The target is a bacterial DUF1330 domain-containing protein.

Target sequence: MDVVNHLYPTQSRITALLADDSADRVVMLNLLKFRDKAEYPDGRASDLSGREAYNLYGTAMKAIVENNGGRVVFGGDIASTVIGEVGQLWDTCVLVEYPSAAAFATLVVSPEVLEAGVHRAAGLEGQLLLRVAQRDAILS

Starting minibinder sequence: SFSLNDPEDAAAAVADFREWLPAYLKTIGKSPDISDEEEAYYFSRFLQLFHGKIVDDPEYLIRVIKNN

Backbone model:
């Protein structure tokens, strides 16, 4: 199993989420790897670490998510691997719940998320973002 | 790495943008009857969202779209 972090989604994946008619709530699993130092895509100078820059995005995004029917379910730092092997371990895991897949994708393309996203781009070396379907029971 | 000055990258980006734009406009409740300036604005947003490029030159973006 190959694992490759990226910074940006593909157009086709976002388009598919926008067109998703399901009313089921979704949880987005974020596995985040921060840069050592922030590198802003607009060229601005910064003394922030990658984590510090990403936290600017995280604070803004938490408010945006909560104002649009979602919530941050969990956030925590990844301390170690217990089972399995990856070439590079992520720094942080965040679970965010949205009212639907289309609600998530609508926020992703929104002006306010895009503006906050300069801080995400500045702080993030790469990530996985996985759509998780919620269930009433773990094995049902 | 992606660059709009690369003719191959520009052509691919414009093709992907044209495929994405109708779904985006429907999502935000906007008529498909948009001006060149509006289209360039949406293309700049597309470039930031999918390629991480910040381009503050609407006239350049209009030309890139029209040439592809």

All structures and binding outcomes here are computed predictions, with no experiments behind them.

What happens when the starting binder takes T27N/I54K? The variant is a poorer predicted binder. Thr27, in the binder's first helix, originally rests against the target's Leu18 and Thr106, while Ile54, in a loop, meets the target's Pro41 and Asp42. Neither replacement holds a contact, and the binder sits differently. Losing nonpolar surface at two separate sites may loosen the original arrangement. The starting sequence remains the working design.

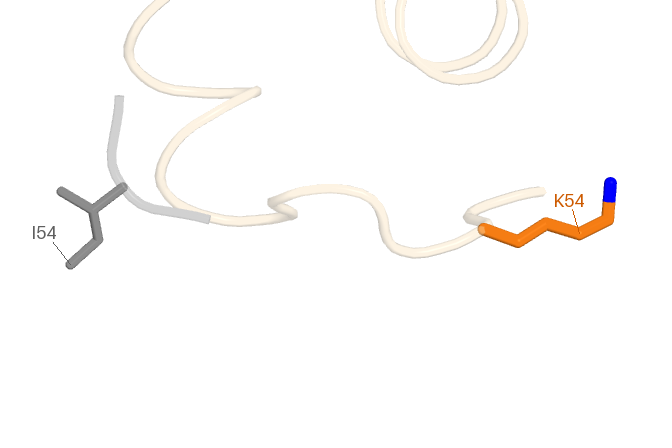
I54K, with the old binder laid onto the new pose, the old side chain gray and the new one orange; target residues, blue in close-ups, are too distant to draw here. Throughout, dashed lines are the polar contacts of just the one model drawn; the text follows the consensus of the predictions, so the two can differ.

How does D16L/R45W/F50W fare? It is predicted to be very harmful, and the binder can no longer be placed reliably. In the working design, Asp16 only grazes the target's Gln11, but the other two residues, both in the second helix, are well engaged. Arg45 hydrogen-bonds to the target backbone at Val109 and Ser110, and Phe50 lies against the target's Pro9, Thr10, Gln11 and Ile14. Tryptophan may be too bulky for either site, though the changes cannot be judged separately.

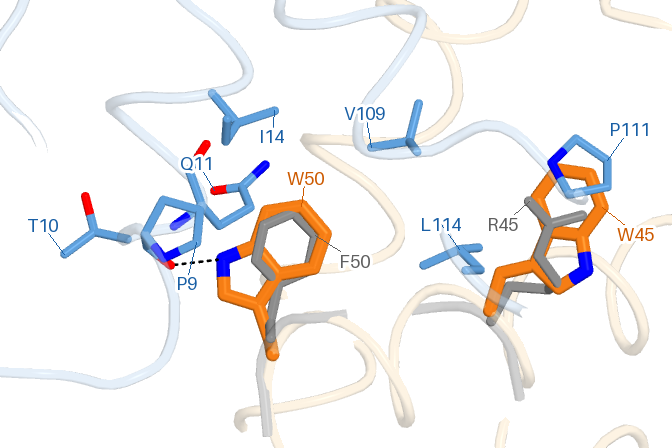
F50W and R45W with the target's Pro9, Thr10, Gln11, Ile14, Val109, Pro111 and Leu114.

What does W20H do on its own? It makes a much poorer predicted binder. Trp20, in the binder's first helix, leans on the target's Gln11, and with histidine there no dependable binding arrangement emerges. Histidine is aromatic too, but smaller and more polar, which suggests that this position needs a broad hydrophobic surface.

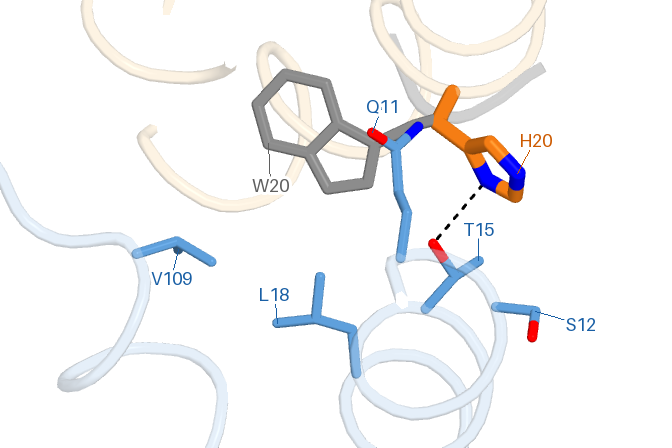
W20H with the target's Gln11, Ser12, Thr15, Leu18 and Val109.

What about an acid at the same position, W20D? This is also predicted to be very harmful. A short, charged side chain replaces the ring that lay against the target's Gln11, and the binder's placement becomes uncertain. Aspartate is costly to shield from water and probably cannot fill the space tryptophan leaves.

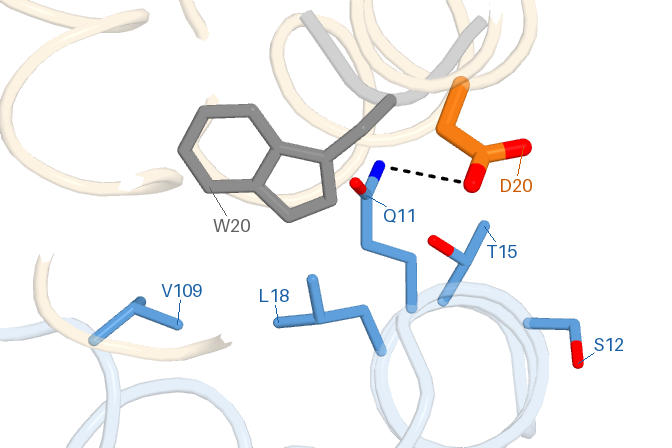
W20D beside the target's Gln11, Ser12, Thr15, Leu18 and Val109.

How does the pair W20N/T27L compare with the working design? It is a far poorer predicted binder, with no trustworthy position on the target. The variant replaces both the ring at the target's Gln11 and the threonine at its Leu18 and Thr106. Given the single changes at position 20, the small, polar asparagine could account for the result, so little can be said about leucine.

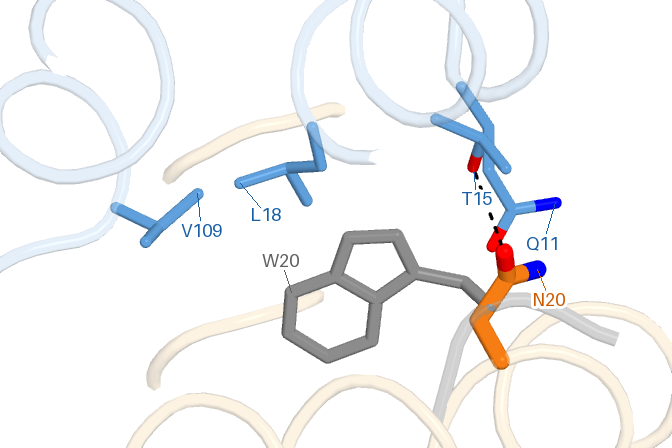
W20N with the target's Gln11, Thr15, Leu18 and Val109.

What comes of W20Q/R45I? The pair is predicted to be very harmful, again leaving the binding arrangement unresolved. Glutamine lacks the broad face that the binder's Trp20 offers the target's Gln11. Isoleucine's side chain cannot donate the hydrogen bonds that the binder's Arg45 makes to the target backbone. Either loss could matter.

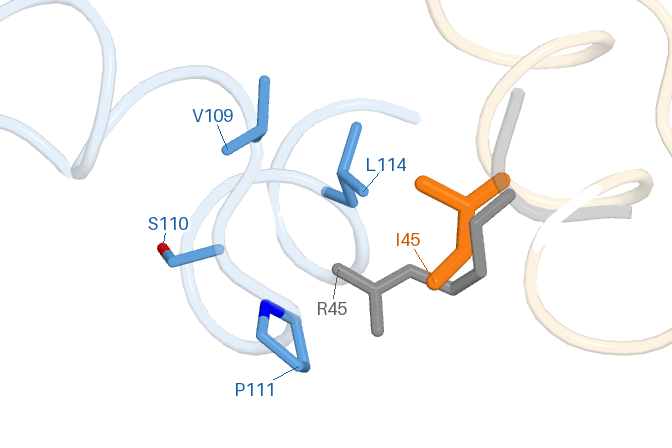
R45I with the target's Val109, Ser110, Pro111 and Leu114.

And W20F/L49I? This variant is a much better predicted binder and becomes the working design. The binder's Phe20 keeps the contact with the target's Gln11 and also reaches its Val109. In the second helix, Ile49 touches the target's Val109 and Leu114, just as leucine did. Both changes preserve hydrophobic character while altering shape, so a closer fit around Val109 is plausible, but neither can take the credit alone.

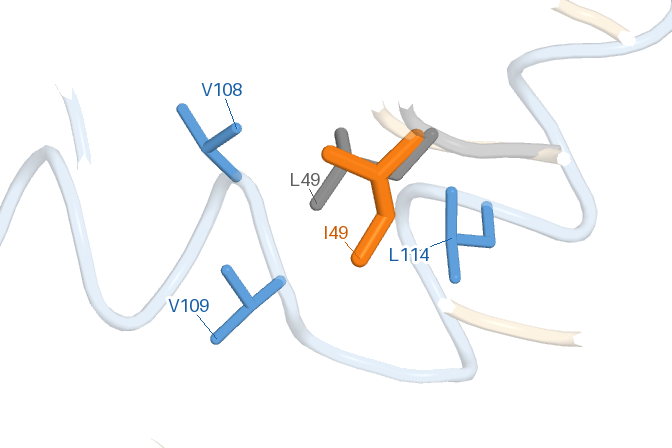
L49I with the target's Val108, Val109 and Leu114.

Where does E8D/T27N/I49L lead? It is predicted to be helpful, and all three changes are carried forward. The binder's Asn27 gives up threonine's contact with the target's Thr106, but stays against Leu18 and hydrogen-bonds to its backbone, a natural job for an amide. The restored Leu49 meets the target's Pro9 and Val109, while binder position 8 has no lasting contact before or after.

Nearby, the binder's Phe20 and Ala23 gain contact with the target's Leu18, and the binder's Tyr24 with the target's Thr106, suggesting a better seated first helix. Asn27 made no such bond when paired with I54K, so its role seems to depend on context.

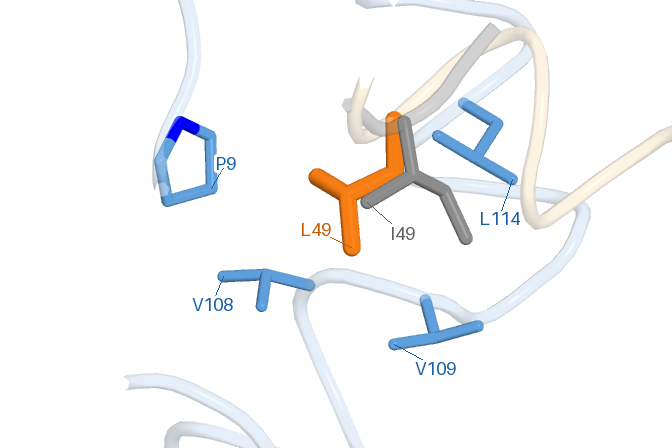
I49L with the target's Pro9, Val108, Val109 and Leu114.

What is the effect of F50L alone? The result is a far poorer predicted binder. The binder's Phe50 spans the target's Pro9, Thr10, Gln11 and Ile14, whereas leucine keeps no consistent contact and the binder shifts to another pose. Hydrophobicity alone appears insufficient here, and the ring's reach and flat face probably help anchor the second helix.

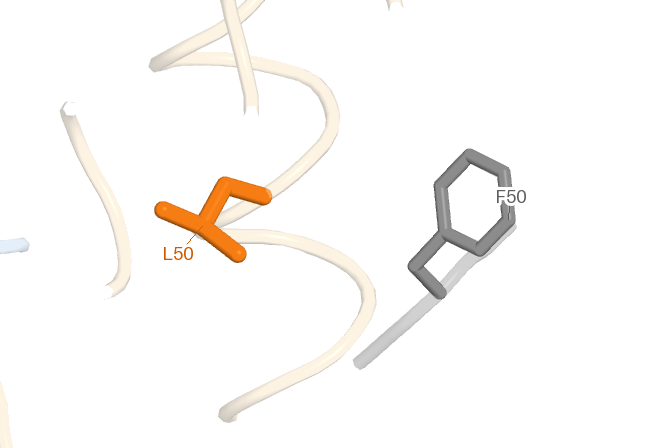
F50L, with the old binder laid onto the new pose and no target residue near enough to draw.

What about the neighboring change H51I? It is predicted to be harmful. The binder's His51, in the second helix, only brushes the target's Tyr8, and isoleucine does the same. The contacts do not explain the difference.

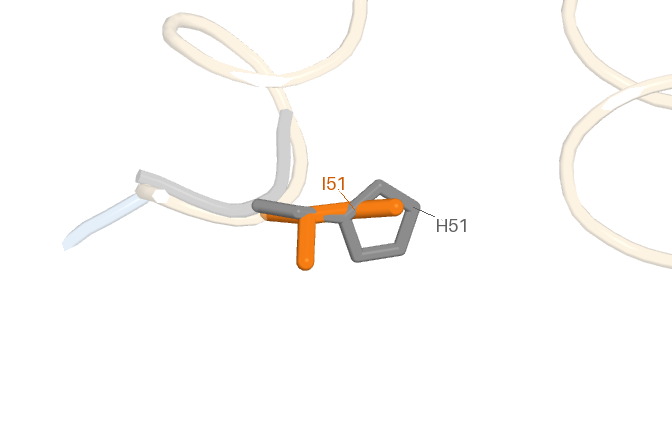
H51I, with no target residue near enough to draw.

How does the working design respond to N27V/I54P? It becomes a much poorer predicted binder. Val27 touches the target's Leu18 and Thr106 but cannot make asparagine's hydrogen bond, and the loop's Pro54 loses isoleucine's contact with the target's Pro41. The binder's Phe20, Tyr24 and Gln48 also part from the target's Leu18, Thr106 and Leu114, respectively, although the binder's Leu49 picks up Leu114. The disturbance seems to spread across both helices, and either change could be its source.

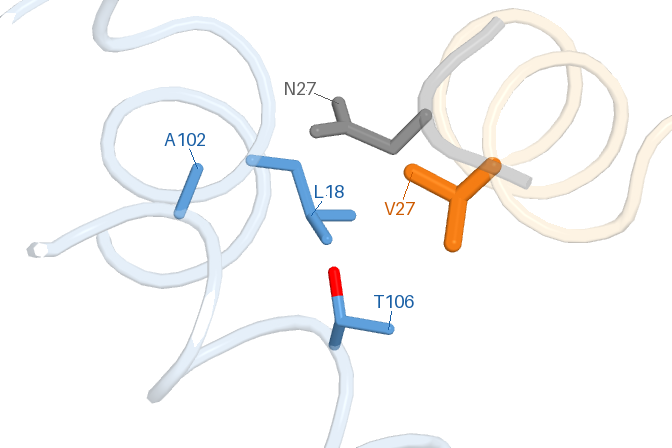
N27V with the target's Leu18, Ala102 and Thr106.

What happens with G52K in the binder's loop? The change is predicted to be very harmful. Glycine sits just within reach of the target's Tyr8 and Pro41, while lysine settles against Tyr8. Other contacts rearrange: the target's Gln11 gains a backbone hydrogen bond from the binder's Asp16, but loses its hydrogen bond with Glu19 and its contact with Phe20. Glycine may permit a loop shape or close approach that a long side chain disrupts.

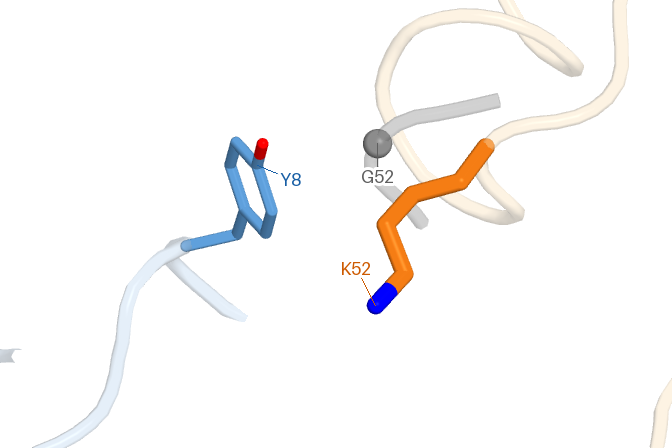
G52K beside the target's Tyr8.

What does F20E bring? It gives a far poorer predicted binder, with no reliable placement. In the working design, Phe20 nestles among the target's Gln11, Ile14, Leu18 and Val109. That mostly hydrophobic setting is probably a poor home for a carboxylate, in line with the earlier aspartate variant.

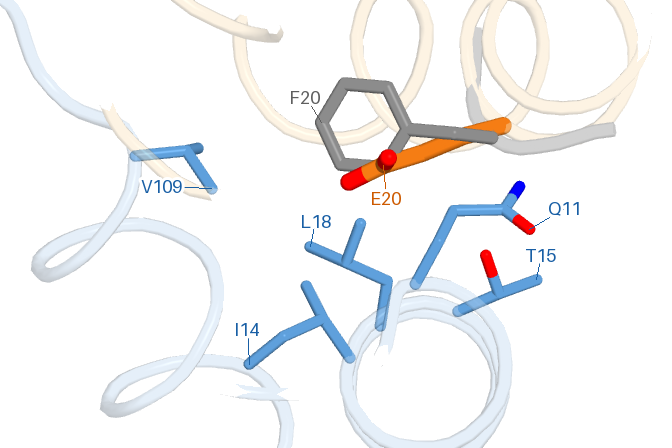
F20E with the target's Gln11, Ile14, Thr15, Leu18 and Val109.

How does N27Q/F46Y/H51M turn out? It is predicted to be harmful. The binder's longer Gln27 still touches the target's Leu18, but hydrogen-bonds to Thr106 in place of the Leu18 backbone. Tyr46 and Met51 behave like their predecessors, resting on the target's Gln11 and skimming its Tyr8, respectively.

Despite some new contacts elsewhere, the binder's Arg45 loses its hydrogen bond to the target's Val109 backbone, and the binder's Phe20 and Tyr24 let go of the target's Leu18 and Thr106. The longer amide may nudge the first helix, though this variant does not isolate it.

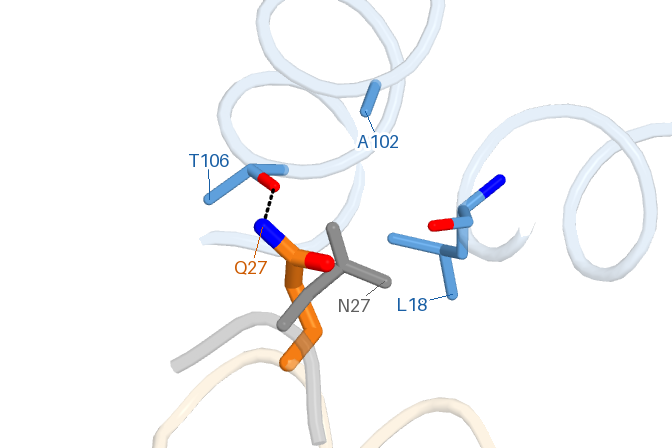
N27Q with the target's Leu18, Ala102 and Thr106.

What follows from F20H/L49W/I54Y? This is a much poorer predicted binder whose position on the target is uncertain. Histidine at binder position 20 has already fared badly alone and may be enough to explain it. Large rings could also crowd the sites where the binder's Leu49 meets the target's Pro9 and Val109, and where its Ile54 meets the target's Pro41.

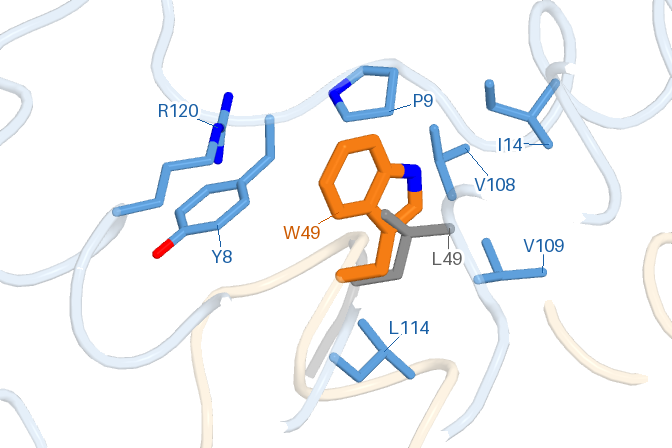
L49W with the target's Tyr8, Pro9, Ile14, Val108, Val109, Leu114 and Arg120.

What does lengthening an acid with D16E do? It is predicted to be harmless, with no clear benefit either. Both side chains lie against the target's Gln11 from the binder's first helix, so there appears to be room for an extra methylene when the charge is kept. The working design retains Asp16.

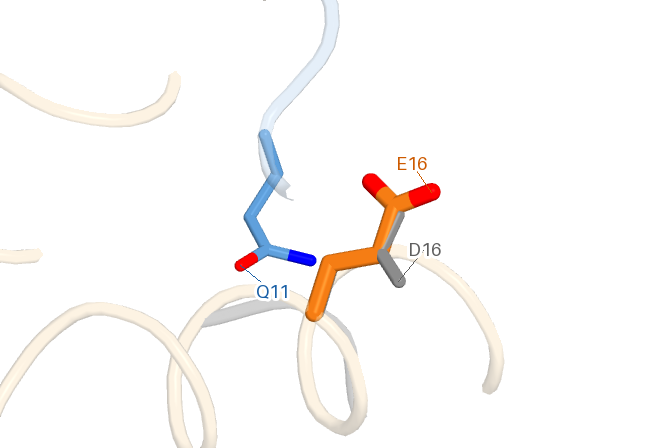
D16E beside the target's Gln11.

How about D16N/Y41R/R45K? The combination is predicted to be very harmful. The binder's Asn16 stays against the target's Gln11, while Arg41 loses tyrosine's faint contact with the target's Pro111. Lys45 still reaches the target's Leu114 but loses Pro111 and the hydrogen bond to the Val109 backbone. The binder's Glu19 also stops hydrogen-bonding to Gln11. Positive charge alone may not replace arginine's flat, hydrogen-bonding tip, although the other changes could contribute.

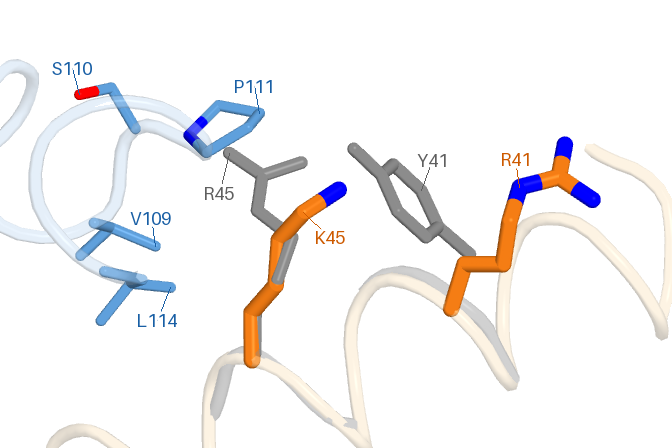
R45K and Y41R with the target's Val109, Ser110, Pro111 and Leu114.

What happens when the loop takes G52W? The variant is a far poorer predicted binder. Tryptophan rests on the target's Tyr8, which glycine only grazed. Along the binder's second helix, Gln48 loses the target's Leu114, Leu49 gains it, and Arg45 gains the target's Ser110. These shifts do not obviously explain so large a decline, but the similar result with lysine suggests that the loop needs glycine's small size or flexibility.

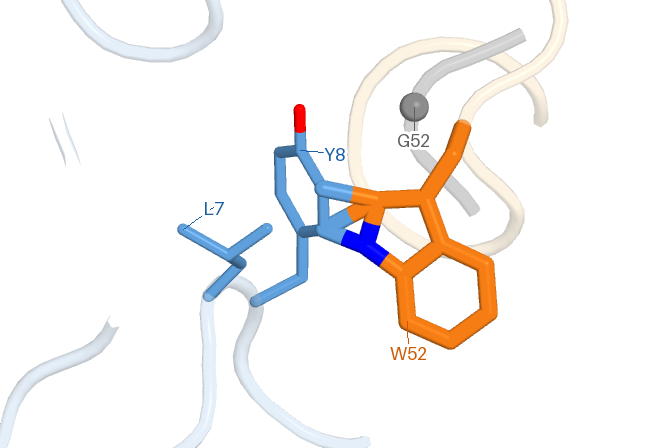
G52W with the target's Leu7 and Tyr8.

What does F20W do in the current setting? It is predicted to be helpful and is kept. Trp20 contacts the target's Gln11 and Val109, giving up phenylalanine's contacts with Ile14 and Leu18. The binder's Asp16 takes over from its Glu19 in hydrogen-bonding to Gln11, and its Leu49 gains the target's Val108.

The larger ring may seat the helices more favorably, though the contacts alone do not establish that. The earlier gain from W20F/L49I therefore cannot be read as a general preference for phenylalanine: it may have come from isoleucine, or the preferred ring may depend on its neighbors.

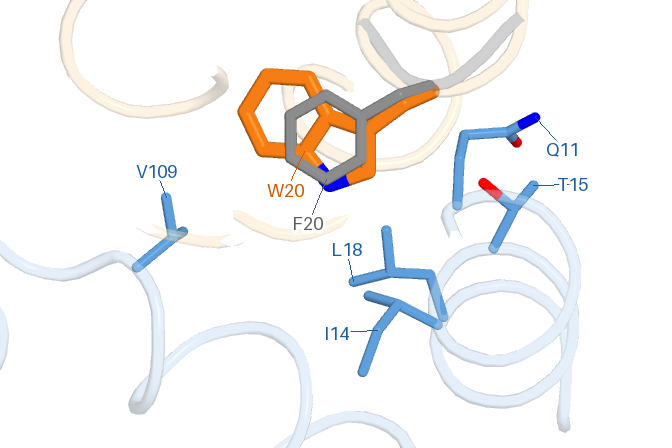
F20W with the target's Gln11, Ile14, Thr15, Leu18 and Val109.

This variant is the best design overall, a far better predicted binder than the start, with a confidently modelled interface. Positions 20 and 49 have returned to their original residues, so the net change is just E8D/T27N. Asn27 is the likelier contributor because it touches the target, but neither change is tested alone.

Final sequence: SFSLNDPDDAAAAVADFREWLPAYLKNIGKSPDISDEEEAYYFSRFLQLFHGKIVDDPEYLIRVIKNN

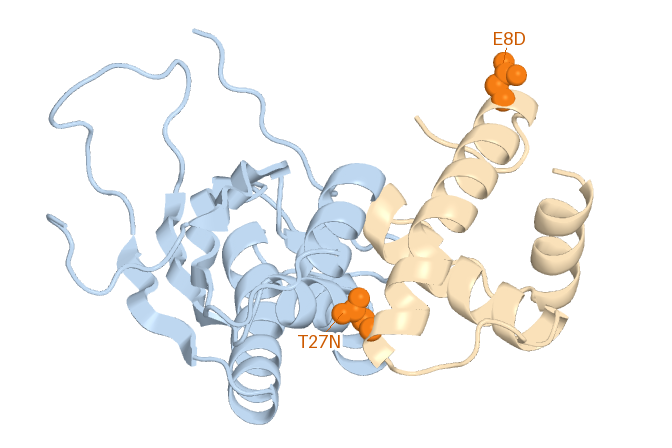
The whole final complex, with the target pale blue, the binder pale orange and the side chains changed by E8D/T27N as orange spheres.

For this target, the predictions favor two binder helices that present a hydrophobic face with well-placed hydrogen bonds around it. The clearest preferences are a large hydrophobic ring at binder position 20, against the target's Gln11 and Val109, and phenylalanine at 50, against its Pro9, Thr10, Gln11 and Ile14. Tryptophan is preferred at 20 in the final setting, while position 49 accommodates leucine or isoleucine beside the target's Val109. The binder's Ala23, Tyr24 and Phe46 extend this face over the target's Leu18, Thr106 and Gln11, respectively.

The favored polar contacts mostly address the target's backbone: the binder's Asn27 bonds to Leu18, its Arg45 to Val109 and its Gln48 to Leu114. Support for Asn27 and Arg45 comes from combined changes, and Gln48 is never varied. At binder position 16, either aspartate or glutamate suits the target's Gln11.

The predictions argue against polar or charged replacements at binder position 20, leucine at 50, isoleucine at 51 and large side chains in place of Gly52. More tentatively, they favor keeping Ile54 against the target's Pro41. Throughout, a new local contact is no guarantee of a better predicted binder, so each change is best judged by how the whole interface responds.